Nanobody variants against a Caldivirga DUF2203 protein

An arginine on a loop is the landmark of this binding site on the DUF2203 domain-containing protein from Caldivirga. The rest of the site is made mostly of helices and strands, where leucine, isoleucine and methionine side chains mix with histidines and a tyrosine. The binder is a nanobody (VHH). Every structure and every gain or loss of binding described here comes from computation, with no measurement to confirm it.

The target sequence is: MGRRRRRRTFTVDEANTVINEIRPILGGLMEAYRSGNLATIHEQSMWLIKLSRRLGFMINTRLGIVHFPTLYRGSYRVVLCYRYGEPRVMYWHWIDSHIRMRIRDVKLFGPSGGIKNEEAS

The starting nanobody sequence is: EVQLVESGGGVVQPGGSLRLSCAASGSTFSTLDLYWYRQAAGIERELIATIQVGRSPRYVDSVKGRFTISRDNSENTMYLQMNSLRAEDTGLYYCAADEYYPLLQERYWGQGTLVTVSS

In silico complex, binder last:
């Protein structure tokens, strides 16, 4: 859905910083889904959802999939993509596509990804 | 935007049964993950049952064997059949749903329906 507010964009390094921080919680959540631990599912999924809203990334807590808005060649219609179990953020895709592309050059993504955005502050 | 409306709450004696309904609108129902929560007075809201797309229903131990969550995609309605009710089942029951857009996950909540188990 379109938003009226300015959207946060991530570089690959920023996305990986978030992934490194949330990976243990995400792992615990995936285990809770396997074991049927509803208290842990509720607590950890809500924590991740709240964090995602605060930091500006998107998460599917059931599947362990994390998306980071980014800027690529002047387009905001791309995301960096992480699935739990991957060693780091290595993929991107268009927001309308299910086909993940391997990140070949990290410098092409984020604020330095080729756009001069007027800094919102 | 998903709207959720619970119904079916009421007063029932211990050992009795109730069936709660959660009617959904504003989305493709068959793609929603669905949840029942309950909240007793003075206690935080507790997730007690879930039926997620592609997974078997799951329950907390305190209701397992007594409560059954189900969904009817043709009526856009989730149900909670509650049998062998006990005084500790008294509380406000909420349905919740997760809707998945291509990149977003949104959780929606109903307003709740009251269940009172008393003699």
């Amino acid at each position: 859905m379109g938003r009226r507010r300015r959207r946060r964009t991530f570089t690959v390094d920023e996305a990986n910083t978030v992934i490194n921080e949330i990976r243990p919680i995400l792992g615990g959540l995936m285990e809770a889904y396997r074991s049927g631990n509803l208290a842990t599912i509720h607590e950890q999924s809500m924590w991740l959802i709240k964090l995602s809203r605060r930091l500006g990334f998107m998460i599917n807590t059931r599947l362990g999939i994390v998306h980071f808005p980014t800027l690529y060649r002047g387009s905001y219609r791309v995301v960096l993509c992480y699935r739990y179990g991957e060693p780091r953020v290595m993929y991107w895709h268009w927001i309308d596509s299910h086909i993940r592309m391997r990140i070949r050059d990290v410098k092409l993504f984020g604020p330095s990804g080729g756009i001069k955005n007027e800094e919102a502050s | 935007e998903v709207q959720l409306v619970e119904s079916g709450g009421g007063v029932v004696q211990p050992g009795g049964s109730l069936r709660l309904s959660c009617a959904a609108s504003g989305s493709t129902f068959s793609t929603l993950d669905l949840y029942w929560y309950r909240q007793a007075a003075g206690i935080e809201r507790e997730l007690i049952a879930t039926i997620q797309v592609g997974r078997s229903p799951r329950y907390v131990d305190s209701v397992k064997g007594r409560f059954t969550i189900s969904r009817d995609n043709s009526e856009n309605t989730m149900y909670l059949q509650m049998n062998s009710l006990r005084a500790e089942d008294t509380g406000l029951y909420y349905c919740a749903a997760d809707e998945y857009y291509p990149l977003l996950q949104e959780r929606y909540w109903g307003q709740g329906t009251l269940v009172t188990v008393s003699s």

Residues are numbered sequentially along each chain, not by an antibody scheme. In the starting complex, D33 in the nanobody's CDR1 loop forms a salt bridge with the landmark arginine, target R62. In CDR2, Q52, R55 and R58 gather around target Y33, while framework residues Y37, L47 and V60 cover the helical surface at target L38 and H42. CDR3 reaches from the strands around target M58 and H67 to the helix bearing target M46. Each design is compared with the parent sequence, meaning the best sequence so far, and only an improvement replaces it.

The mutation R58->E, in CDR2, is predicted to be severely damaging. In the parent sequence, R58 hydrogen-bonds to the backbone of target Y33 and rests against target G36. With glutamate, the nanobody cannot be placed reliably on the target. Arginine is a good donor for backbone carbonyl oxygens, whereas glutamate is shorter, negative and unable to donate, which may explain the loss.

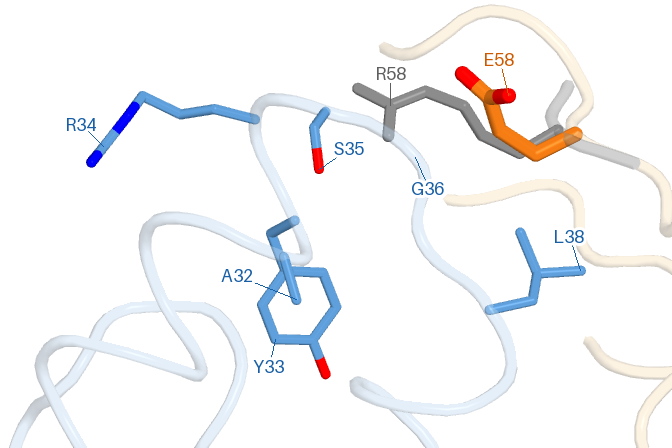
The R58->E mutation, with the old side chain in gray, the new one in orange and target residues, including Y33, R34 and G36, in blue. Throughout, dashed lines are the polar contacts of just the one model drawn; some don't hold up in repeat predictions, and the text doesn't count them.

L104->I + R107->K, a pair of conservative mutations in CDR3, is also predicted to be severely damaging. Nanobody L104 lies against target M58 and nanobody R107 against target M46, but the new design has no dependable bound arrangement. Hydrophobicity and charge are preserved, so side-chain shape may matter at one or both positions. The two effects cannot be separated here.

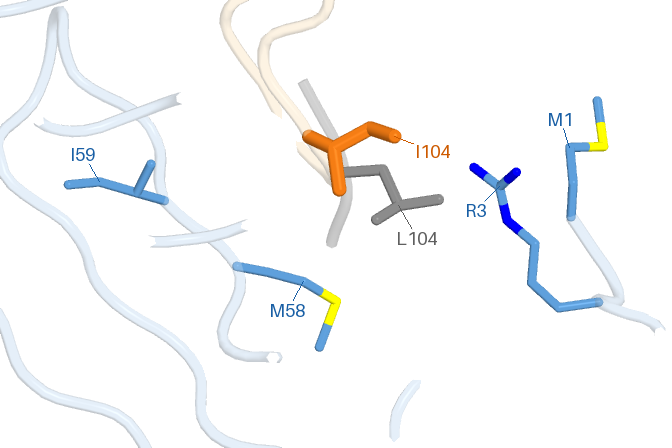
L104->I near target M58 and I59, with the variant laid onto the parent's pose.

For Y100->H + R107->L, the prediction is again strongly damaging. In the parent's CDR3, Y100 sets its ring against target N60 and R62, and R107 meets target M46. Histidine offers a smaller ring and leucine removes a charge, but the modelled complex is too uncertain to show what either does.

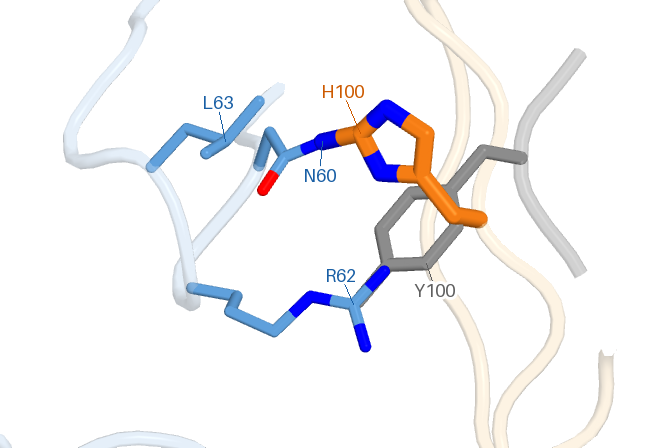
Y100->H beside target N60, R62 and L63.

Y59->D, in CDR2, is predicted to be damaging. The tyrosine only grazes target L38, and the aspartate does the same, so the contacts do not explain the result. One possibility is that the aromatic ring helps support the nanobody's own structure next to R58 and V60.

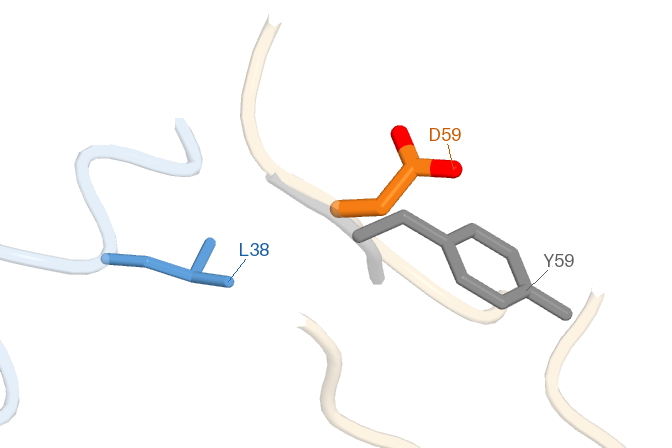
Y59->D with target L38 nearby.

The CDR3 mutation Q105->R is predicted to be highly damaging. The parent's glutamine hydrogen-bonds with the target loop residue T61, including its backbone, and the arginine design yields no trustworthy complex. An amide can both donate and accept hydrogen bonds. Arginine's side chain only donates, needs more room and would bring positive charge near target R62, and any of these could make it a poor fit.

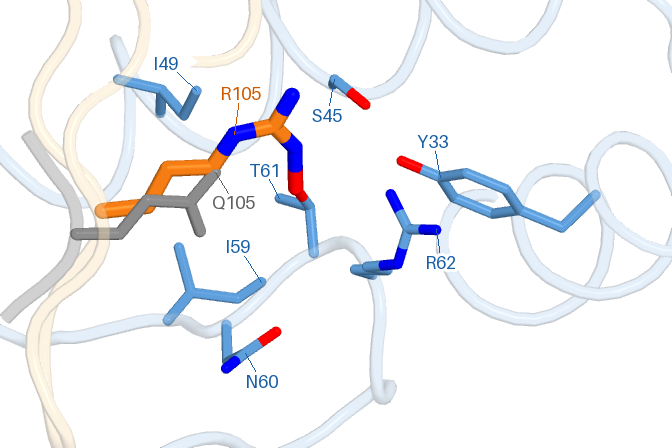
Q105->R among target I49, I59, N60, T61 and R62.

On its own, R107->L is predicted to be severely damaging. The arginine lies against target M46, and although leucine might seem a natural partner for methionine, no reliable binding geometry emerges. The position probably depends on arginine's reach or its guanidinium group. This mutation is enough to produce a loss like that of Y100->H + R107->L, so the effect of the histidine remains unknown.

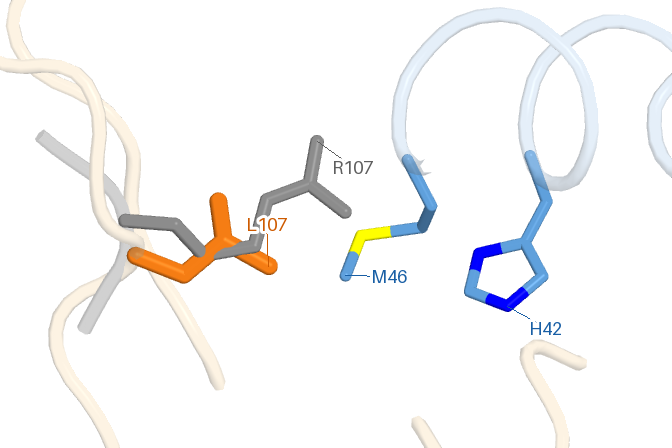
R107->L next to target H42 and M46.

The design V53->L + R107->F is predicted to be very damaging. V53, in CDR2, only brushes target R62, while R107 has its contact with target M46. Neither replacement can be located with confidence. Phenylalanine is flat like a guanidinium group but lacks its charge and hydrogen bonding, so the result fits a need for arginine, though the leucine at 53 could contribute.

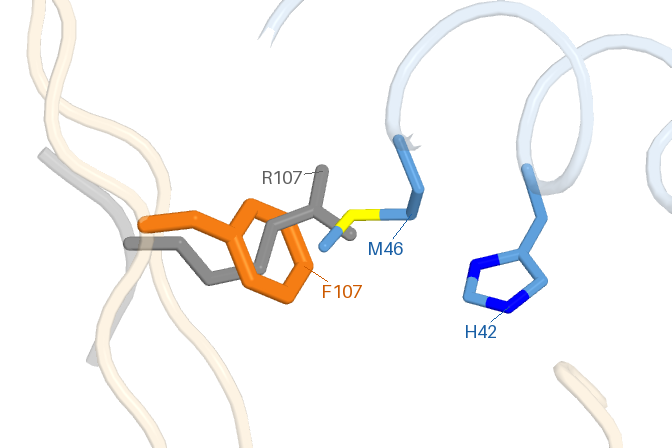
R107->F next to target H42 and M46.

Combining R58->M + R107->L is predicted to be severely damaging as well. Methionine is long and flexible, but it cannot reproduce the hydrogen bond from nanobody R58 to the backbone of target Y33, and the design has no well-defined position on the target. Because the leucine at 107 is so costly alone, this says little about methionine at 58.

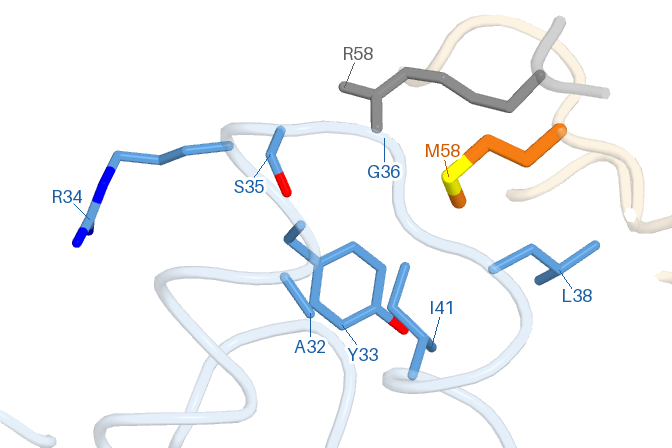
R58->M near target Y33, R34, G36 and L38.

L103->D is predicted to be damaging. This CDR3 leucine nestles among target M58, H67, V79 and I95, a largely hydrophobic patch, and with aspartate the bound structure becomes uncertain. A carboxylate would have to shed water to enter the patch, probably with little in return. The starting nanobody is still the parent sequence.

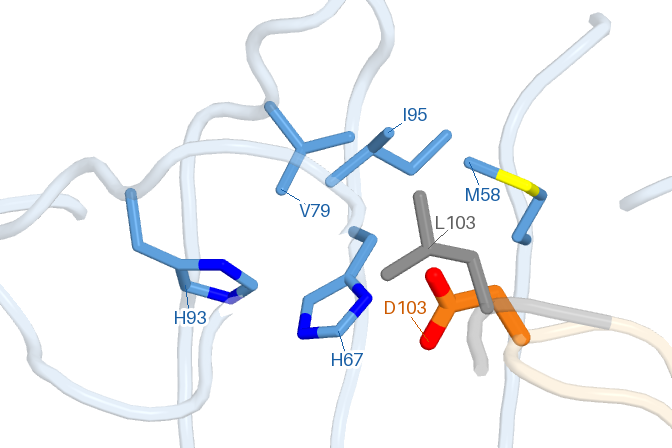
L103->D among target M58, H67, V79, H93 and I95.

Q52->F, in CDR2, is predicted to be strongly advantageous. Glutamine touches target Y33, whereas phenylalanine lies against both Y33 and R62 of the target. An aromatic ring suits tyrosine and the flat end of arginine alike, so it plausibly ties the two together. Elsewhere, the backbone of nanobody V53 gains a hydrogen bond to target R62, and nanobody R107 gains one to target S45. Nanobody R55 also comes close to target R62, a meeting of positive charges that the gains apparently outweigh. This design becomes the parent sequence.

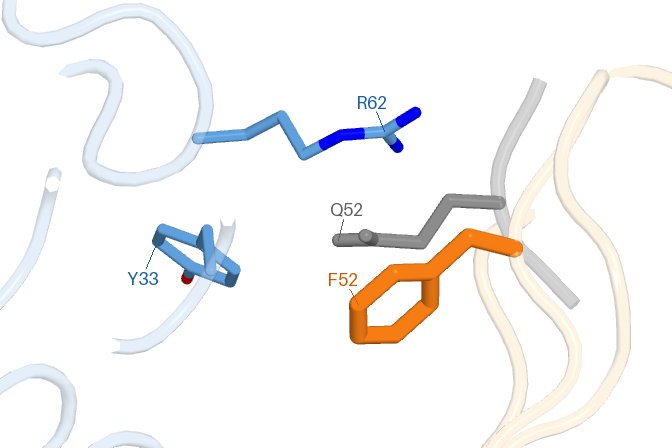
Q52->F with target Y33 and R62.

Against the new parent, L103->F + R107->L is predicted to be severely damaging. It puts a bulkier ring where L103 meets the target's hydrophobic patch and removes the arginine that now contacts target S45 and M46. No convincing complex results, and whether the patch could accept phenylalanine alone is left open.

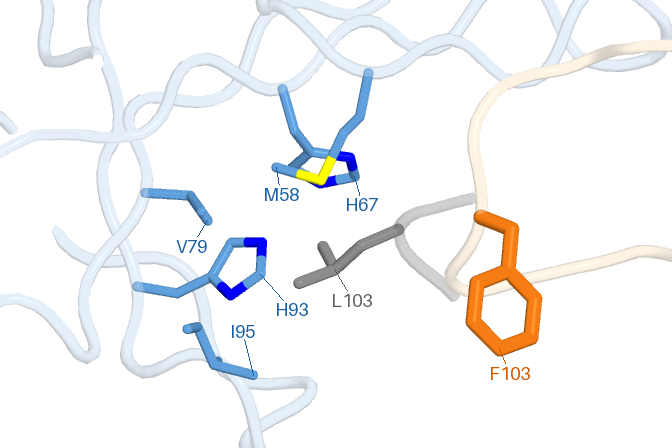
L103->F near target M58, H67, V79 and I95, with the variant laid onto the parent's pose.

R107->L alone, now with F52 present, remains strongly damaging in the prediction. Leucine's side chain cannot supply the hydrogen bond to target S45, and the nanobody's placement is again unresolved. The improved CDR2 contacts do not seem to compensate for losing this CDR3 arginine.

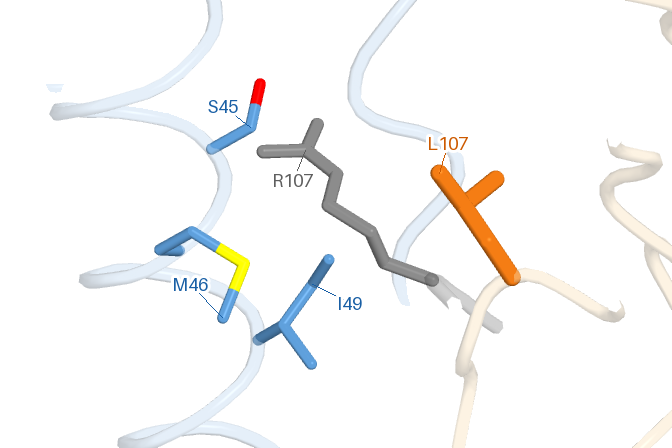
R107->L beside target S45, M46 and I49.

L103->M is predicted to be tolerated, leaving binding essentially unchanged. Methionine keeps the contacts with target M58 and H67 but gives up those with V79 and I95, and nanobody R55 no longer sits close to target R62. A flexible hydrophobic side chain seems an adequate substitute where aspartate is not. With no clear gain, the parent sequence keeps leucine.

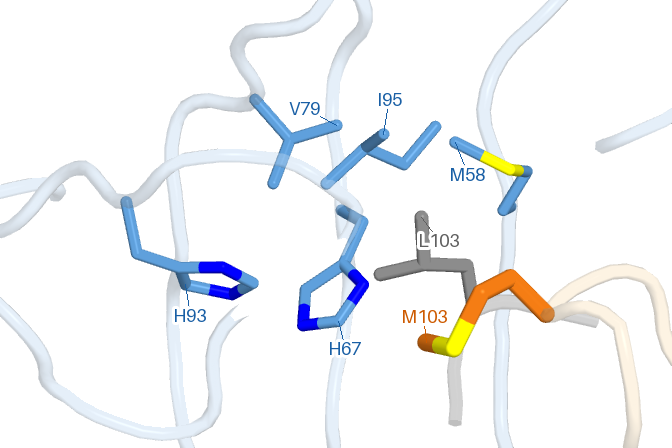
L103->M among target M58, H67, V79, H93 and I95.

The mutation D98->V, near the start of CDR3, is predicted to be advantageous. Neither side chain makes a lasting contact with the target. The design even loses a salt bridge from nanobody E106 to target R53 and the hydrogen bond from nanobody R107 to target S45, so the contacts do not account for the gain. Valine may instead favor a useful shape of CDR3. The result also suggests that the value of R107 goes beyond that hydrogen bond. V98 joins F52 in the parent sequence.

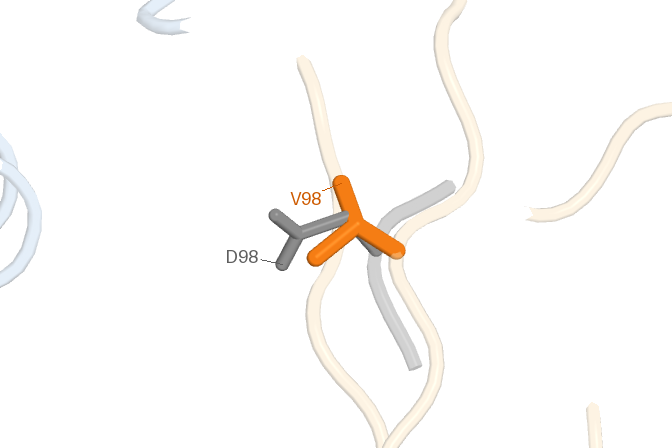
D98->V, with no target residue close enough to be drawn.

With L103->P, the predicted effect is severely damaging. In this parent, leucine contacts target H67, V79 and I95, while proline contacts target M58, H67 and I95. Its neighbors shift too: nanobody L104 settles against target M58, and nanobody Q105 trades its packing against target T61 for I59 and N60. Proline restricts the backbone and lacks an amide hydrogen, so it probably distorts the loop. A residue can touch much the same surface and still be a poor replacement.

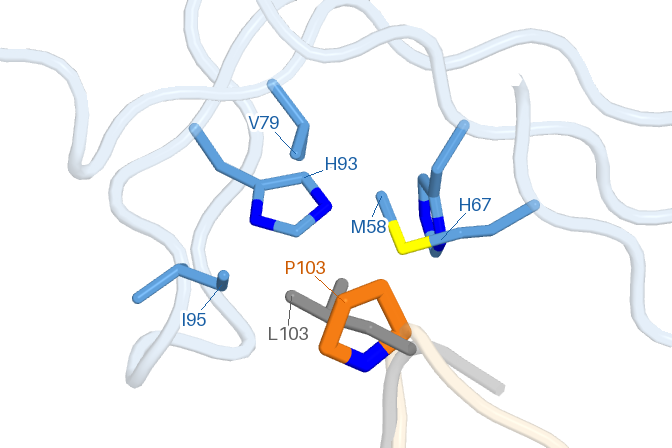
L103->P among target M58, H67, V79, H93 and I95.

F52->M is predicted to be tolerated, with no appreciable change. Methionine reaches target Y33 and R62 just as phenylalanine does. Contacts also appear between nanobody R55 and target Y33, nanobody L104 and target M58, and nanobody Q105 and target I49. Position 52 therefore seems to need a sizable nonpolar side chain that spans both partners, aromatic or not. Phenylalanine stays in the parent sequence.

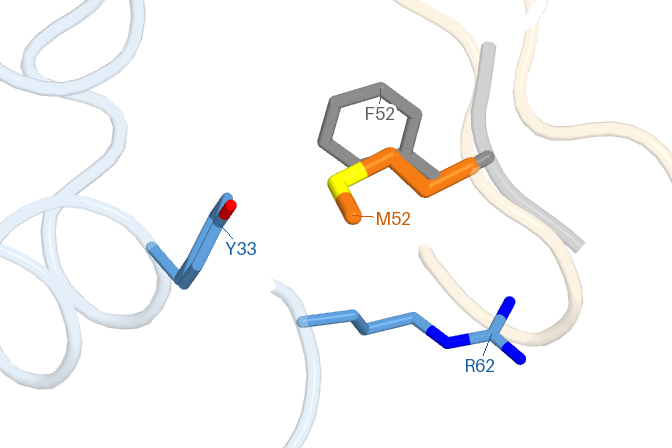
F52->M with target Y33 and R62.

Together, T50->L + L104->G are predicted to be advantageous. In CDR2, threonine touches target L38, and leucine extends the contact to target I41, a sensible match for a hydrophobic helix face. In CDR3, L104 has no persistent target contact in this parent, and glycine only skims target M58, I59 and N60. The backbone of nanobody L103 gains a hydrogen bond to target H67, perhaps because the adjacent glycine lets the loop adjust. Either mutation or both could supply the benefit, and both pass into the parent sequence.

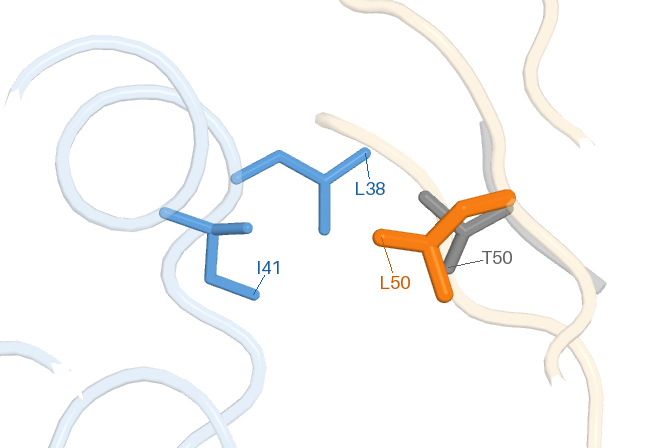
T50->L beside target L38 and I41.

L50->E is predicted to be highly damaging. Glutamate still touches target L38 but loses target I41. Farther away, nanobody D33 stops packing against target R62, and nanobody R58 loses a hydrogen bond that in this parent goes to the backbone of target R34. A charge against the hydrophobic helix face probably unsettles the surrounding interface. This shows that position 50 is sensitive, without telling how much of the preceding gain belongs to leucine.

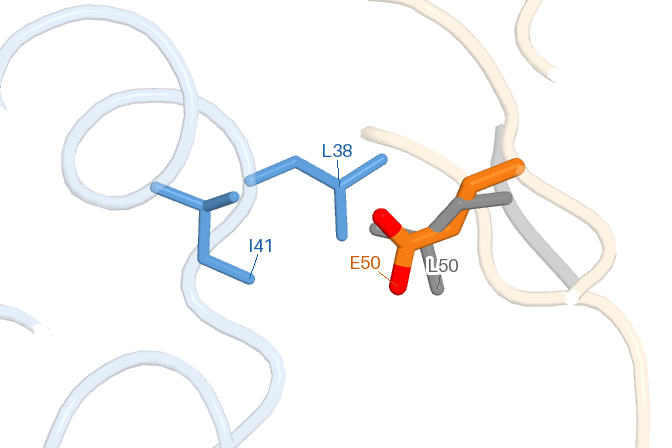
L50->E beside target L38 and I41.

The design D33->L + R107->N is predicted to be severely damaging. In the parent, nanobody D33 forms the salt bridge with target R62, and nanobody R107 rests on target M46. The mutated nanobody is modelled in a different orientation, with its L33 against target H98 and its N107 against target I99. Losing the charge pair could help displace it, but so could losing R107, and the cost of D33->L alone is unknown.

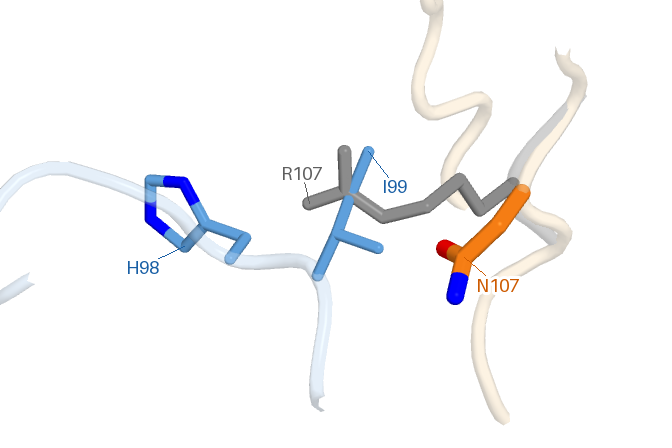
R107->N near target H98 and I99, with the parent nanobody laid onto the new pose.

The best design overall carries T50->L + Q52->F + D98->V + L104->G, a combination predicted to be strongly advantageous relative to the start. Its interface is modelled with confidence and includes the salt bridge between nanobody E106 and target R53.

Its sequence is: EVQLVESGGGVVQPGGSLRLSCAASGSTFSTLDLYWYRQAAGIERELIALIFVGRSPRYVDSVKGRFTISRDNSENTMYLQMNSLRAEDTGLYYCAAVEYYPLGQERYWGQGTLVTVSS

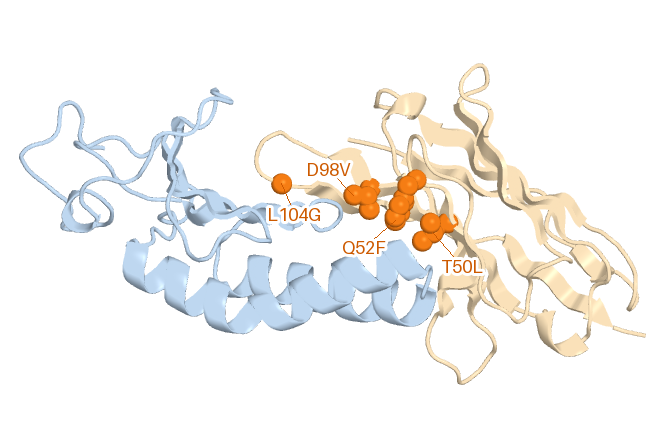
The whole final complex, with the target in pale blue, the nanobody in pale orange and the side chains that differ from the start as orange spheres.

For this target, the predictions favor nonpolar side chains at nanobody positions 50, 52 and 103. Phenylalanine or methionine at 52 spans target Y33 and R62, and leucine or methionine at 103 meets the patch around target H67. Leucine at 50 covers target L38 and I41, although its benefit is seen only together with glycine at 104. Valine is favored over aspartate at 98, apparently for reasons other than direct contact.

The predictions also favor keeping the polar residues around these contacts: nanobody R58 at the target backbone near Y33 and R34, nanobody Q105 at target T61, and nanobody R107 at target M46. The best design retains the nanobody's D33 and Y100 against target R62 and its framework contacts with target L38 and H42, though none of these is tested alone. The changes to avoid, as far as the predictions go, are acidic residues at 50, 58, 59 or 103, proline at 103, arginine at 105 and leucine at 107, where every design that gives up the arginine is predicted to bind much less well.